# Reading mutations in a minibinder for SecB

The target is the protein-export protein SecB from Alphaproteobacteria.

Target sequence: MADEQPQQPEGAAPDQQQPLGIEIMAQYVKDLSFENPNAPESLSQHAGQPAIDIGVSVAVNEKGALSEGAYEVILHLKADAKTDEGQKTAFVIELAYGALFRLQNVPQNLLNFVLLAEAPRLIFPYARRVFADAVRDGGFPPLMLEPIDFMKLAQQQMAQQGGQPENGGGQQGGGSQDGGETPNIILPS

Starting binder: VKIELEMRQGDEEVEYELEVDPDDREAVINAEGIIFLFYMAETYGSSREFLDLMREVGERALRASPEEWEAILHEGLRRFAELKSRQ

Computed backbone of the complex, before any changes:
Amino acid sequence: MADEQPQQPEGAAPDQQQPLGIEIMAQYVKDLSFENPNAPESLSQHAGQPAIDIGVSVAVNEKGALSEGAYEVILHLKADAKTDEGQKTAFVIELAYGALFRLQNVPQNLLNFVLLAEAPRLIFPYARRVFADAVRDGGFPPLMLEPIDFMKLAQQQMAQQGGQPENGGGQQGGGSQDGGETPNIILPS
Amino acid sequence: VKIELEMRQGDEEVEYELEVDPDDREAVINAEGIIFLFYMAETYGSSREFLDLMREVGERALRASPEEWEAILHEGLRRFAELKSRQ
């Protein structure tokens, strides 16, 4: 018996400001690639512990044509695991984990914090599991990513972009674009 | 430039105003991060402790120099997460 909805009090003060809303409408894997080019040798217990280089970034696409206030947030997780002092690939994994969010009553100056910090924080546990399962399916111990400080990541991204609309001269990380994801940040107006 | 911190909970409201040099981009980002913390407390906070935390954060931010706002923000986020895990 589910009765959660009838317990909300009626008669909240009529001039109360509506709270900000963030809703996950859908989640999905946009892209997943796993490479194990040196199997079966890479799976030997004598191959040594791989050195793992982790990459994290967040991209945002406005989806207002699909639904009012809708944004797609894509969490990019990458790991490049190497042995033999960086000479031999154990595995490479890249995941683009997407979610469609609906935002309500979000002030313009907070939009980037919601999309770059809160949204990825909400979907990270699911992306982490997909990521770990793929590594395990590749024959390696599951790679369980530690919690990521998305607020700090978001602040760093905003500081690098100038925090204001760019007029065409900004430096952007990852200058070459061959399968890499450049963060797609939706700036206010 | 003036940046406002506000949170409503029922009939209660906290409101603070920070003066920020718009050319100090790190200070602007940290001040807007504190606004975001207030938003998070308003959106997810269901108890009075969230309002009380925002009073503490806002009062500390008002008395602090802009260089201290990053530390205030991250301490506030840790305390917010602790409160949220208990509700």

Nothing here is measured in a lab: every structure and outcome is a computed prediction.

## R8→T + L77→W

Problem: What happens when the starting binder, our first incumbent, takes R8→T + L77→W, in strand 1 and helix 3?

Solution: Predicted binding is about the same, so the incumbent stays. Neither R8 nor T8 steadily touches SecB, and W77 rests on target M151 as leucine does. The pose shifts: binder Y39 gains target P107, binder L73 replaces I29 against target Q155, and binder Y44 loses its hydrogen bond to target E118. These changes may offset one another.

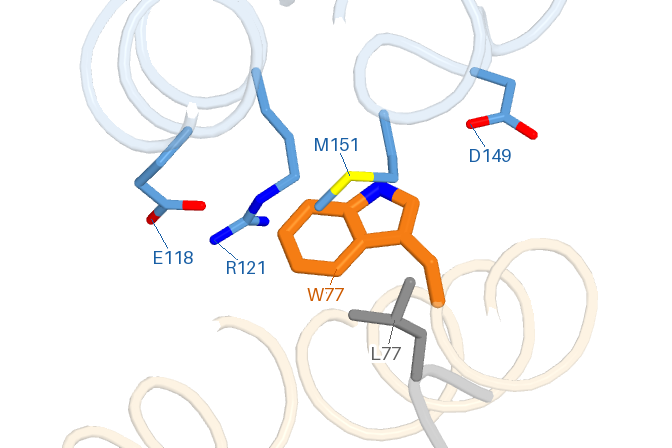
L77→W near target E118, R121, D149 and M151, with the old side chain gray, the new one orange and target residues blue. Dashes in these pictures mark polar contacts in a single prediction; only those that persist from model to model count as bonds in the text.

## I29→V + Y44→L

Problem: How does the binder fare with two smaller side chains in helix 1, I29→V + Y44→L?

Solution: It is predicted to bind far more weakly, with no reliable placement on SecB. In the incumbent, I29 lies against target Q155, M158 and A159, while Y44 hydrogen-bonds to target E118. Valine has less reach and leucine lacks a hydroxyl, so either could be responsible.

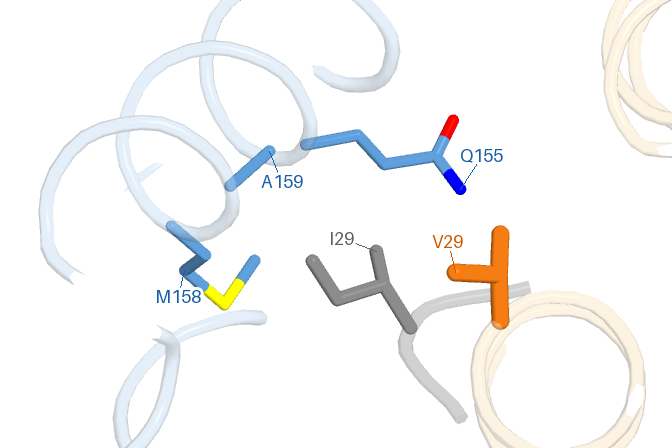
I29→V, laid onto the incumbent's pose, beside target Q155, M158 and A159.

## E32→R

Problem: What does the charge reversal E32→R do in helix 1?

Solution: It is predicted to diminish binding greatly, leaving the pose uncertain. Binder E32 sits against target F113 without a salt bridge, so no broken ion pair explains this. Arginine's length or positive charge may fit poorly here.

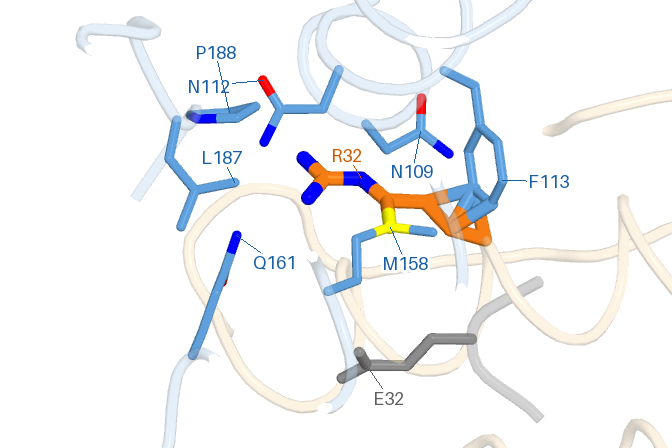
E32→R with target residues including N109, F113 and M158.

## R25→S + E32→M

Problem: What if position 32 turns nonpolar alongside another helix 1 mutation, in R25→S + E32→M?

Solution: Predicted binding is far weaker, and no trustworthy pose emerges. The incumbent's R25 touches target G162. Methionine could in principle suit target F113, yet both replacements of E32 fare badly. This suggests a preference for glutamate, although R25→S may contribute here.

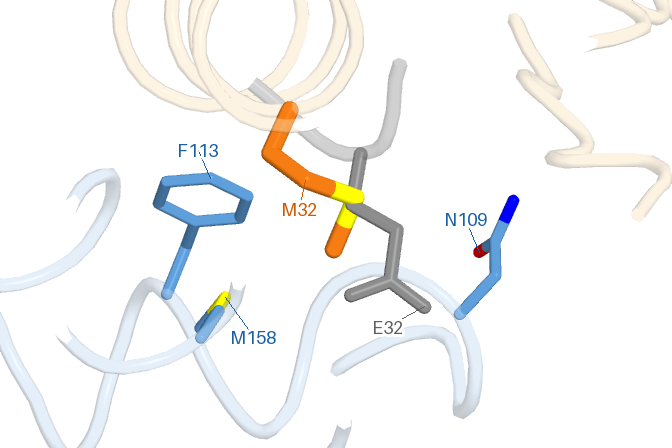
E32→M near target N109, F113 and M158.

## Y39→P

Problem: How does helix 1 respond to Y39→P?

Solution: The mutant is predicted to bind far worse and cannot be placed with confidence. Binder Y39 lays its ring against target L20 and L110. Proline removes that ring and lacks the backbone NH that helical hydrogen bonding needs, so both packing and helix probably suffer.

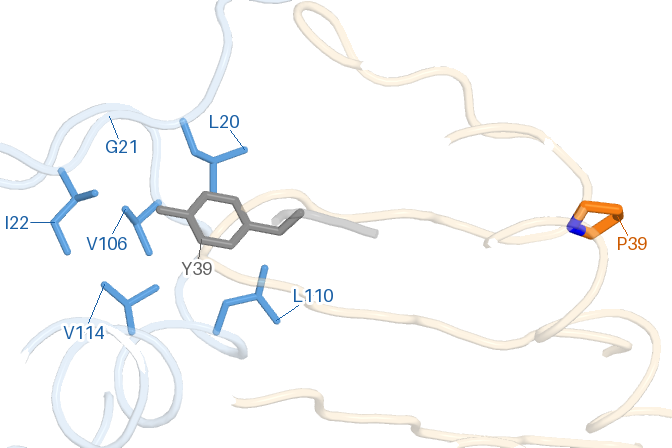
Y39→P, laid onto the incumbent's pose, with target residues including L20, L110 and V114.

## R25→E + M40→A

Problem: What follows from R25→E + M40→A, a charge reversal and a truncation in helix 1?

Solution: The pair underperforms by a wide margin in silico, with no dependable pose. Alanine probably cannot reach target E118 as binder M40 does, and glutamate may be a poorer neighbor than arginine for target G162. Their effects cannot be separated.

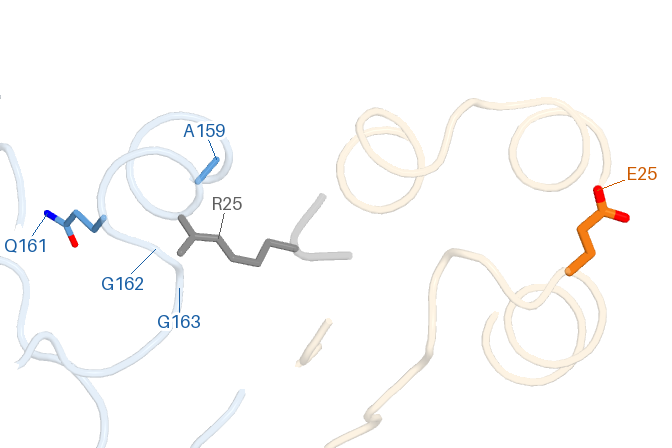
R25→E, laid onto the incumbent's pose, near target A159, Q161, G162 and G163.

## G33→Y

Problem: What does G33→Y do by adding an aromatic ring to helix 1?

Solution: Predicted binding is much weaker, and the binder's placement becomes uncertain. Binder G33 only grazes target F113 and M151. Glycine probably lets the helix approach closely, leaving too little room for tyrosine.

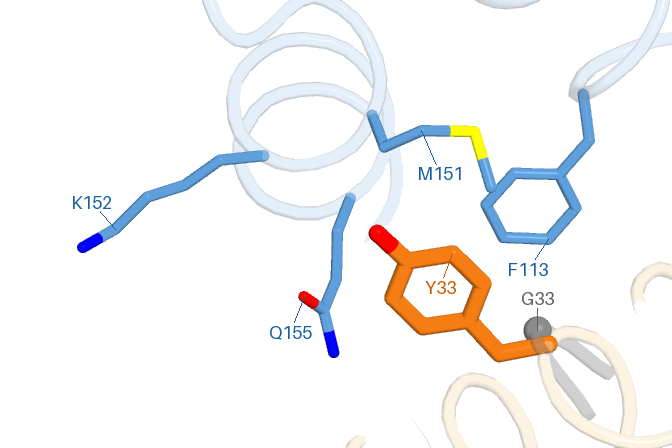
G33→Y among target F113, M151, K152 and Q155.

## I3→V

Problem: What is the effect of I3→V, which removes one carbon from strand 1?

Solution: The mutant is predicted to bind more tightly and becomes the incumbent. Neither side chain steadily contacts SecB, although binder Y39 picks up target P107. A small adjustment of the binder's fold is possible, but the contacts offer no direct explanation.

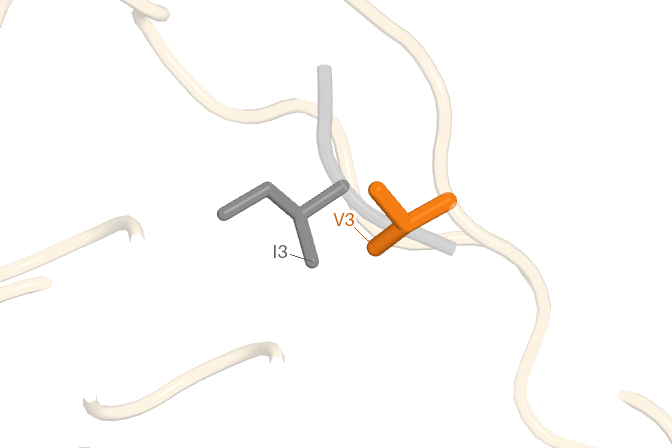
I3→V, with no target residue close enough to draw.

## V1→M

Problem: With V3 carried forward, what does V1→M do at the start of strand 1?

Solution: Predicted binding is essentially unchanged, and V1 stays. Neither residue makes lasting contact with SecB, which fits the neutral result.

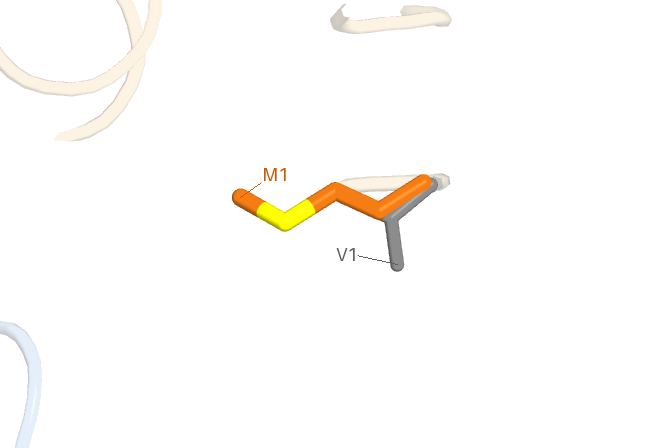
V1→M, with the old binder laid onto the new pose and no target residue nearby.

## F36→L + Y44→K

Problem: What happens when F36→L + Y44→K replaces two aromatic residues in helix 1?

Solution: The mutant is predicted to bind much worse, with no convincing pose. In this incumbent, F36 nestles among target F113, V114 and M151, whereas Y44 only brushes target I22 and E118. Leucine may underfill the hydrophobic patch, but both mutants that replace Y44 fare badly, so F36→L cannot take sole blame.

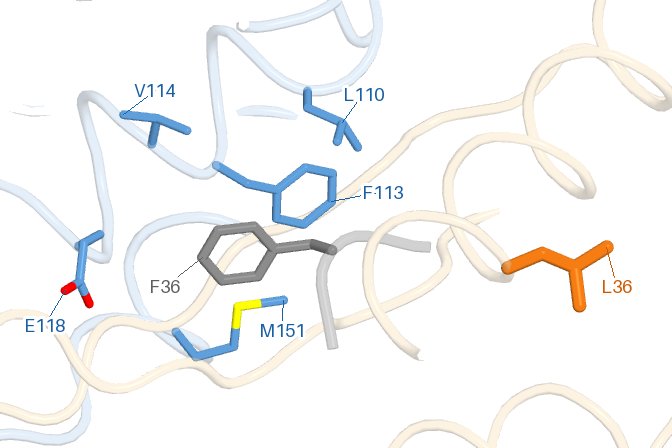
F36→L, laid onto the incumbent's pose, with target residues including F113, V114 and M151.

## I35→K + H74→E

Problem: How does I35→K + H74→E fare, adding charges to helices 1 and 3?

Solution: It outperforms the incumbent in silico and replaces it. Binder K35 keeps isoleucine's contact with target L110 and adds target N109. Binder position 74 trades a hydrogen bond to target Q155 for a salt bridge with target K152. That charge pairing is a plausible contributor, though neither mutation is tested alone.

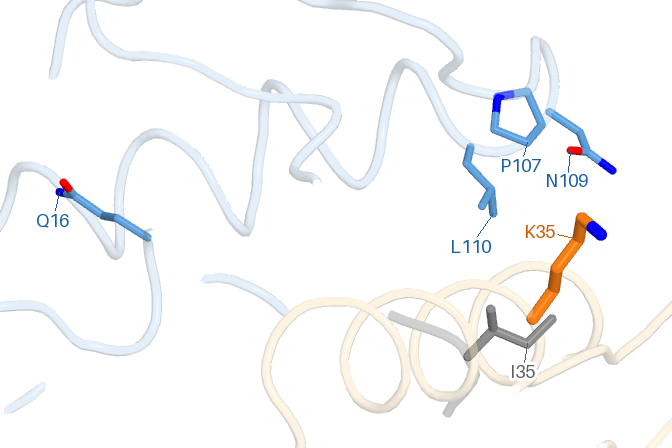
I35→K near target Q16, P107, N109 and L110.

## I29→K + M40→I

Problem: With K35 and E74 in place, what does I29→K + M40→I do in helix 1?

Solution: It is predicted to diminish binding sharply, and the pose is unreliable. Lysine brings a charge to where binder I29 meets nonpolar target M158 and A159. Branched isoleucine may also fail to follow the flexible M40 toward target E118. Either could account for the loss.

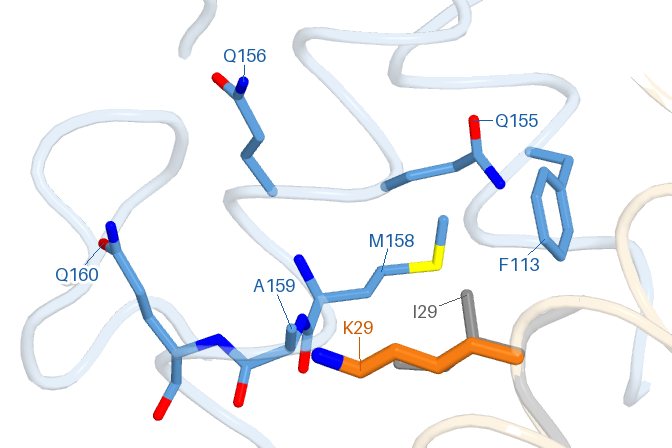
I29→K, laid onto the incumbent's pose, with target residues including Q155, M158 and A159.

## D23→T + K35→A

Problem: What comes of D23→T + K35→A, which removes charges from a loop and helix 1?

Solution: Predicted binding is stronger, making this the incumbent. Binder position 23 has no steady target contact either way, and A35 only skims target L110, giving up lysine's contact with target N109. The contacts do not explain the gain. Alanine may stabilize the helix, or threonine may help the loop.

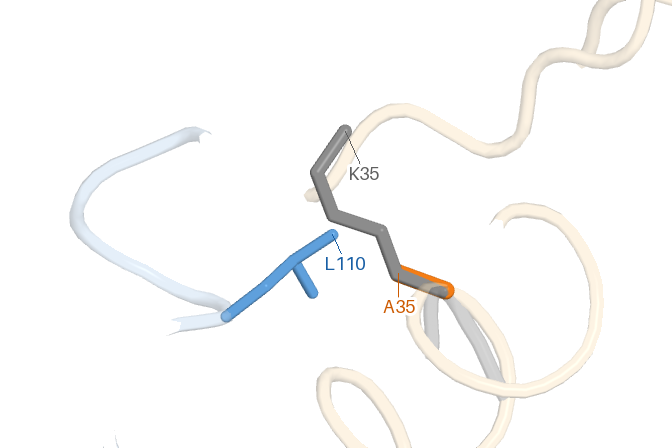
K35→A beside target L110, with the old binder laid onto the new pose.

## E4→Q + E15→D

Problem: With T23 and A35 carried forward, what does E4→Q + E15→D do in strands 1 and 2?

Solution: The mutant performs about the same in silico, so the incumbent stays. Neither position engages SecB steadily, before or after, which may be why losing a charge and shortening a side chain matter little.

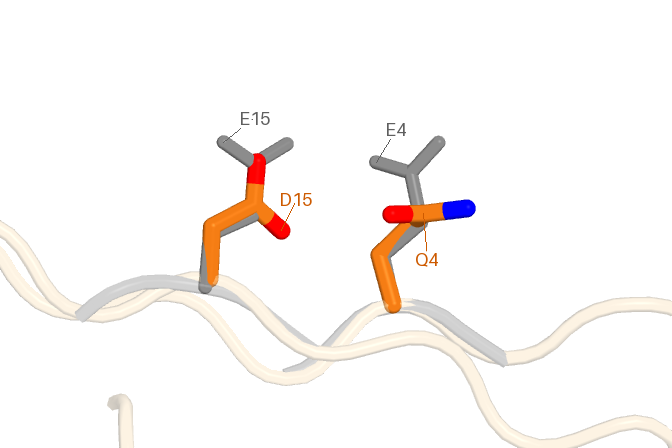
E4→Q + E15→D, with the old binder laid onto the new pose and no target residue nearby.

## R25→P + I29→R

Problem: How does R25→P + I29→R play out in helix 1?

Solution: The mutant is predicted to bind more weakly and is set aside. The incumbent's R25 hydrogen-bonds to the backbone of target G162, while P25 makes no steady contact. Binder R29 still lies against target M158 and A159, but binder Y39 loses target L20. The lost contacts, or the charge beside a nonpolar patch, may explain the decline.

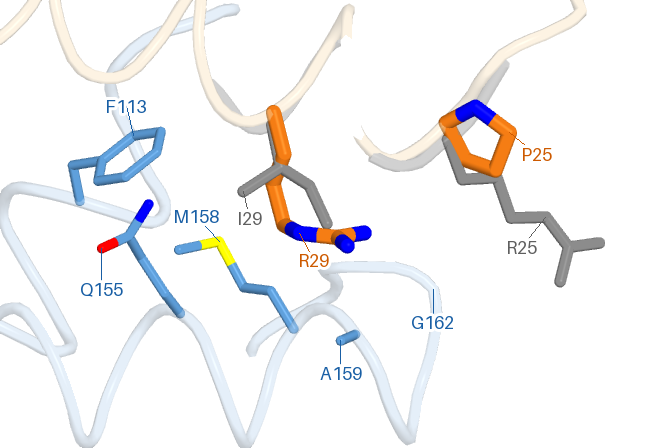
R25→P + I29→R near target F113, Q155, M158, A159 and G162.

## What SecB wants from a binder

The best design carries I3→V + D23→T + I35→A + H74→E. It has a confidently modelled interface and is predicted to bind far more tightly than the start.

Final binder: VKVELEMRQGDEEVEYELEVDPTDREAVINAEGIAFLFYMAETYGSSREFLDLMREVGERALRASPEEWEAILEEGLRRFAELKSRQ

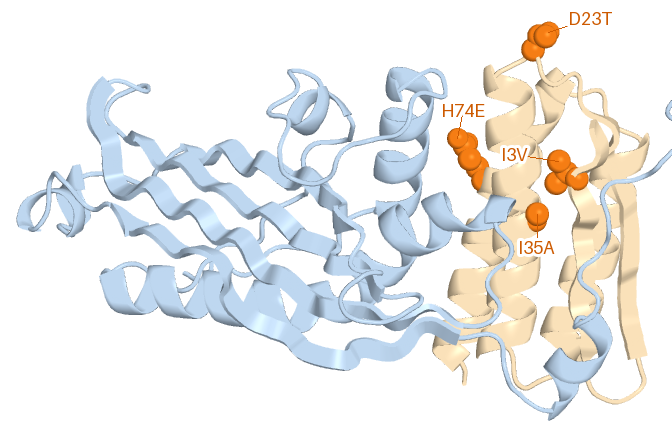
The final complex, with SecB pale blue, the binder pale orange and side chains that differ from the start as orange spheres.

The predictions favor a binder whose helix 1 carries most of the interface. Aromatic F36 meets target F113, V114, E118 and M151, and aromatic Y39 covers target L20, L110 and V114. Nonpolar I29 lies on target M158 and A159, and glutamate at 32 on target F113. Flexible M40 and hydrogen-bonding Y44 share target E118, while R25 donates a hydrogen bond to the backbone of target G162. Several of these preferences rest only on paired mutations.

In helix 3, the favored design sets leucines 73 and 77 against target M151 and acidic E74 opposite target K152. In strand 1, its R8 touches target Q16, and valine is preferred to isoleucine at position 3, away from the interface. Alanine suffices at binder position 35.

The clearest things to avoid in the binder are arginine at 32, a bulky ring at 33 and proline at 39, each predicted to weaken binding greatly on its own. The predictions also favor keeping R25, I29, F36, M40 and Y44, since every mutant that changes them underperforms in silico.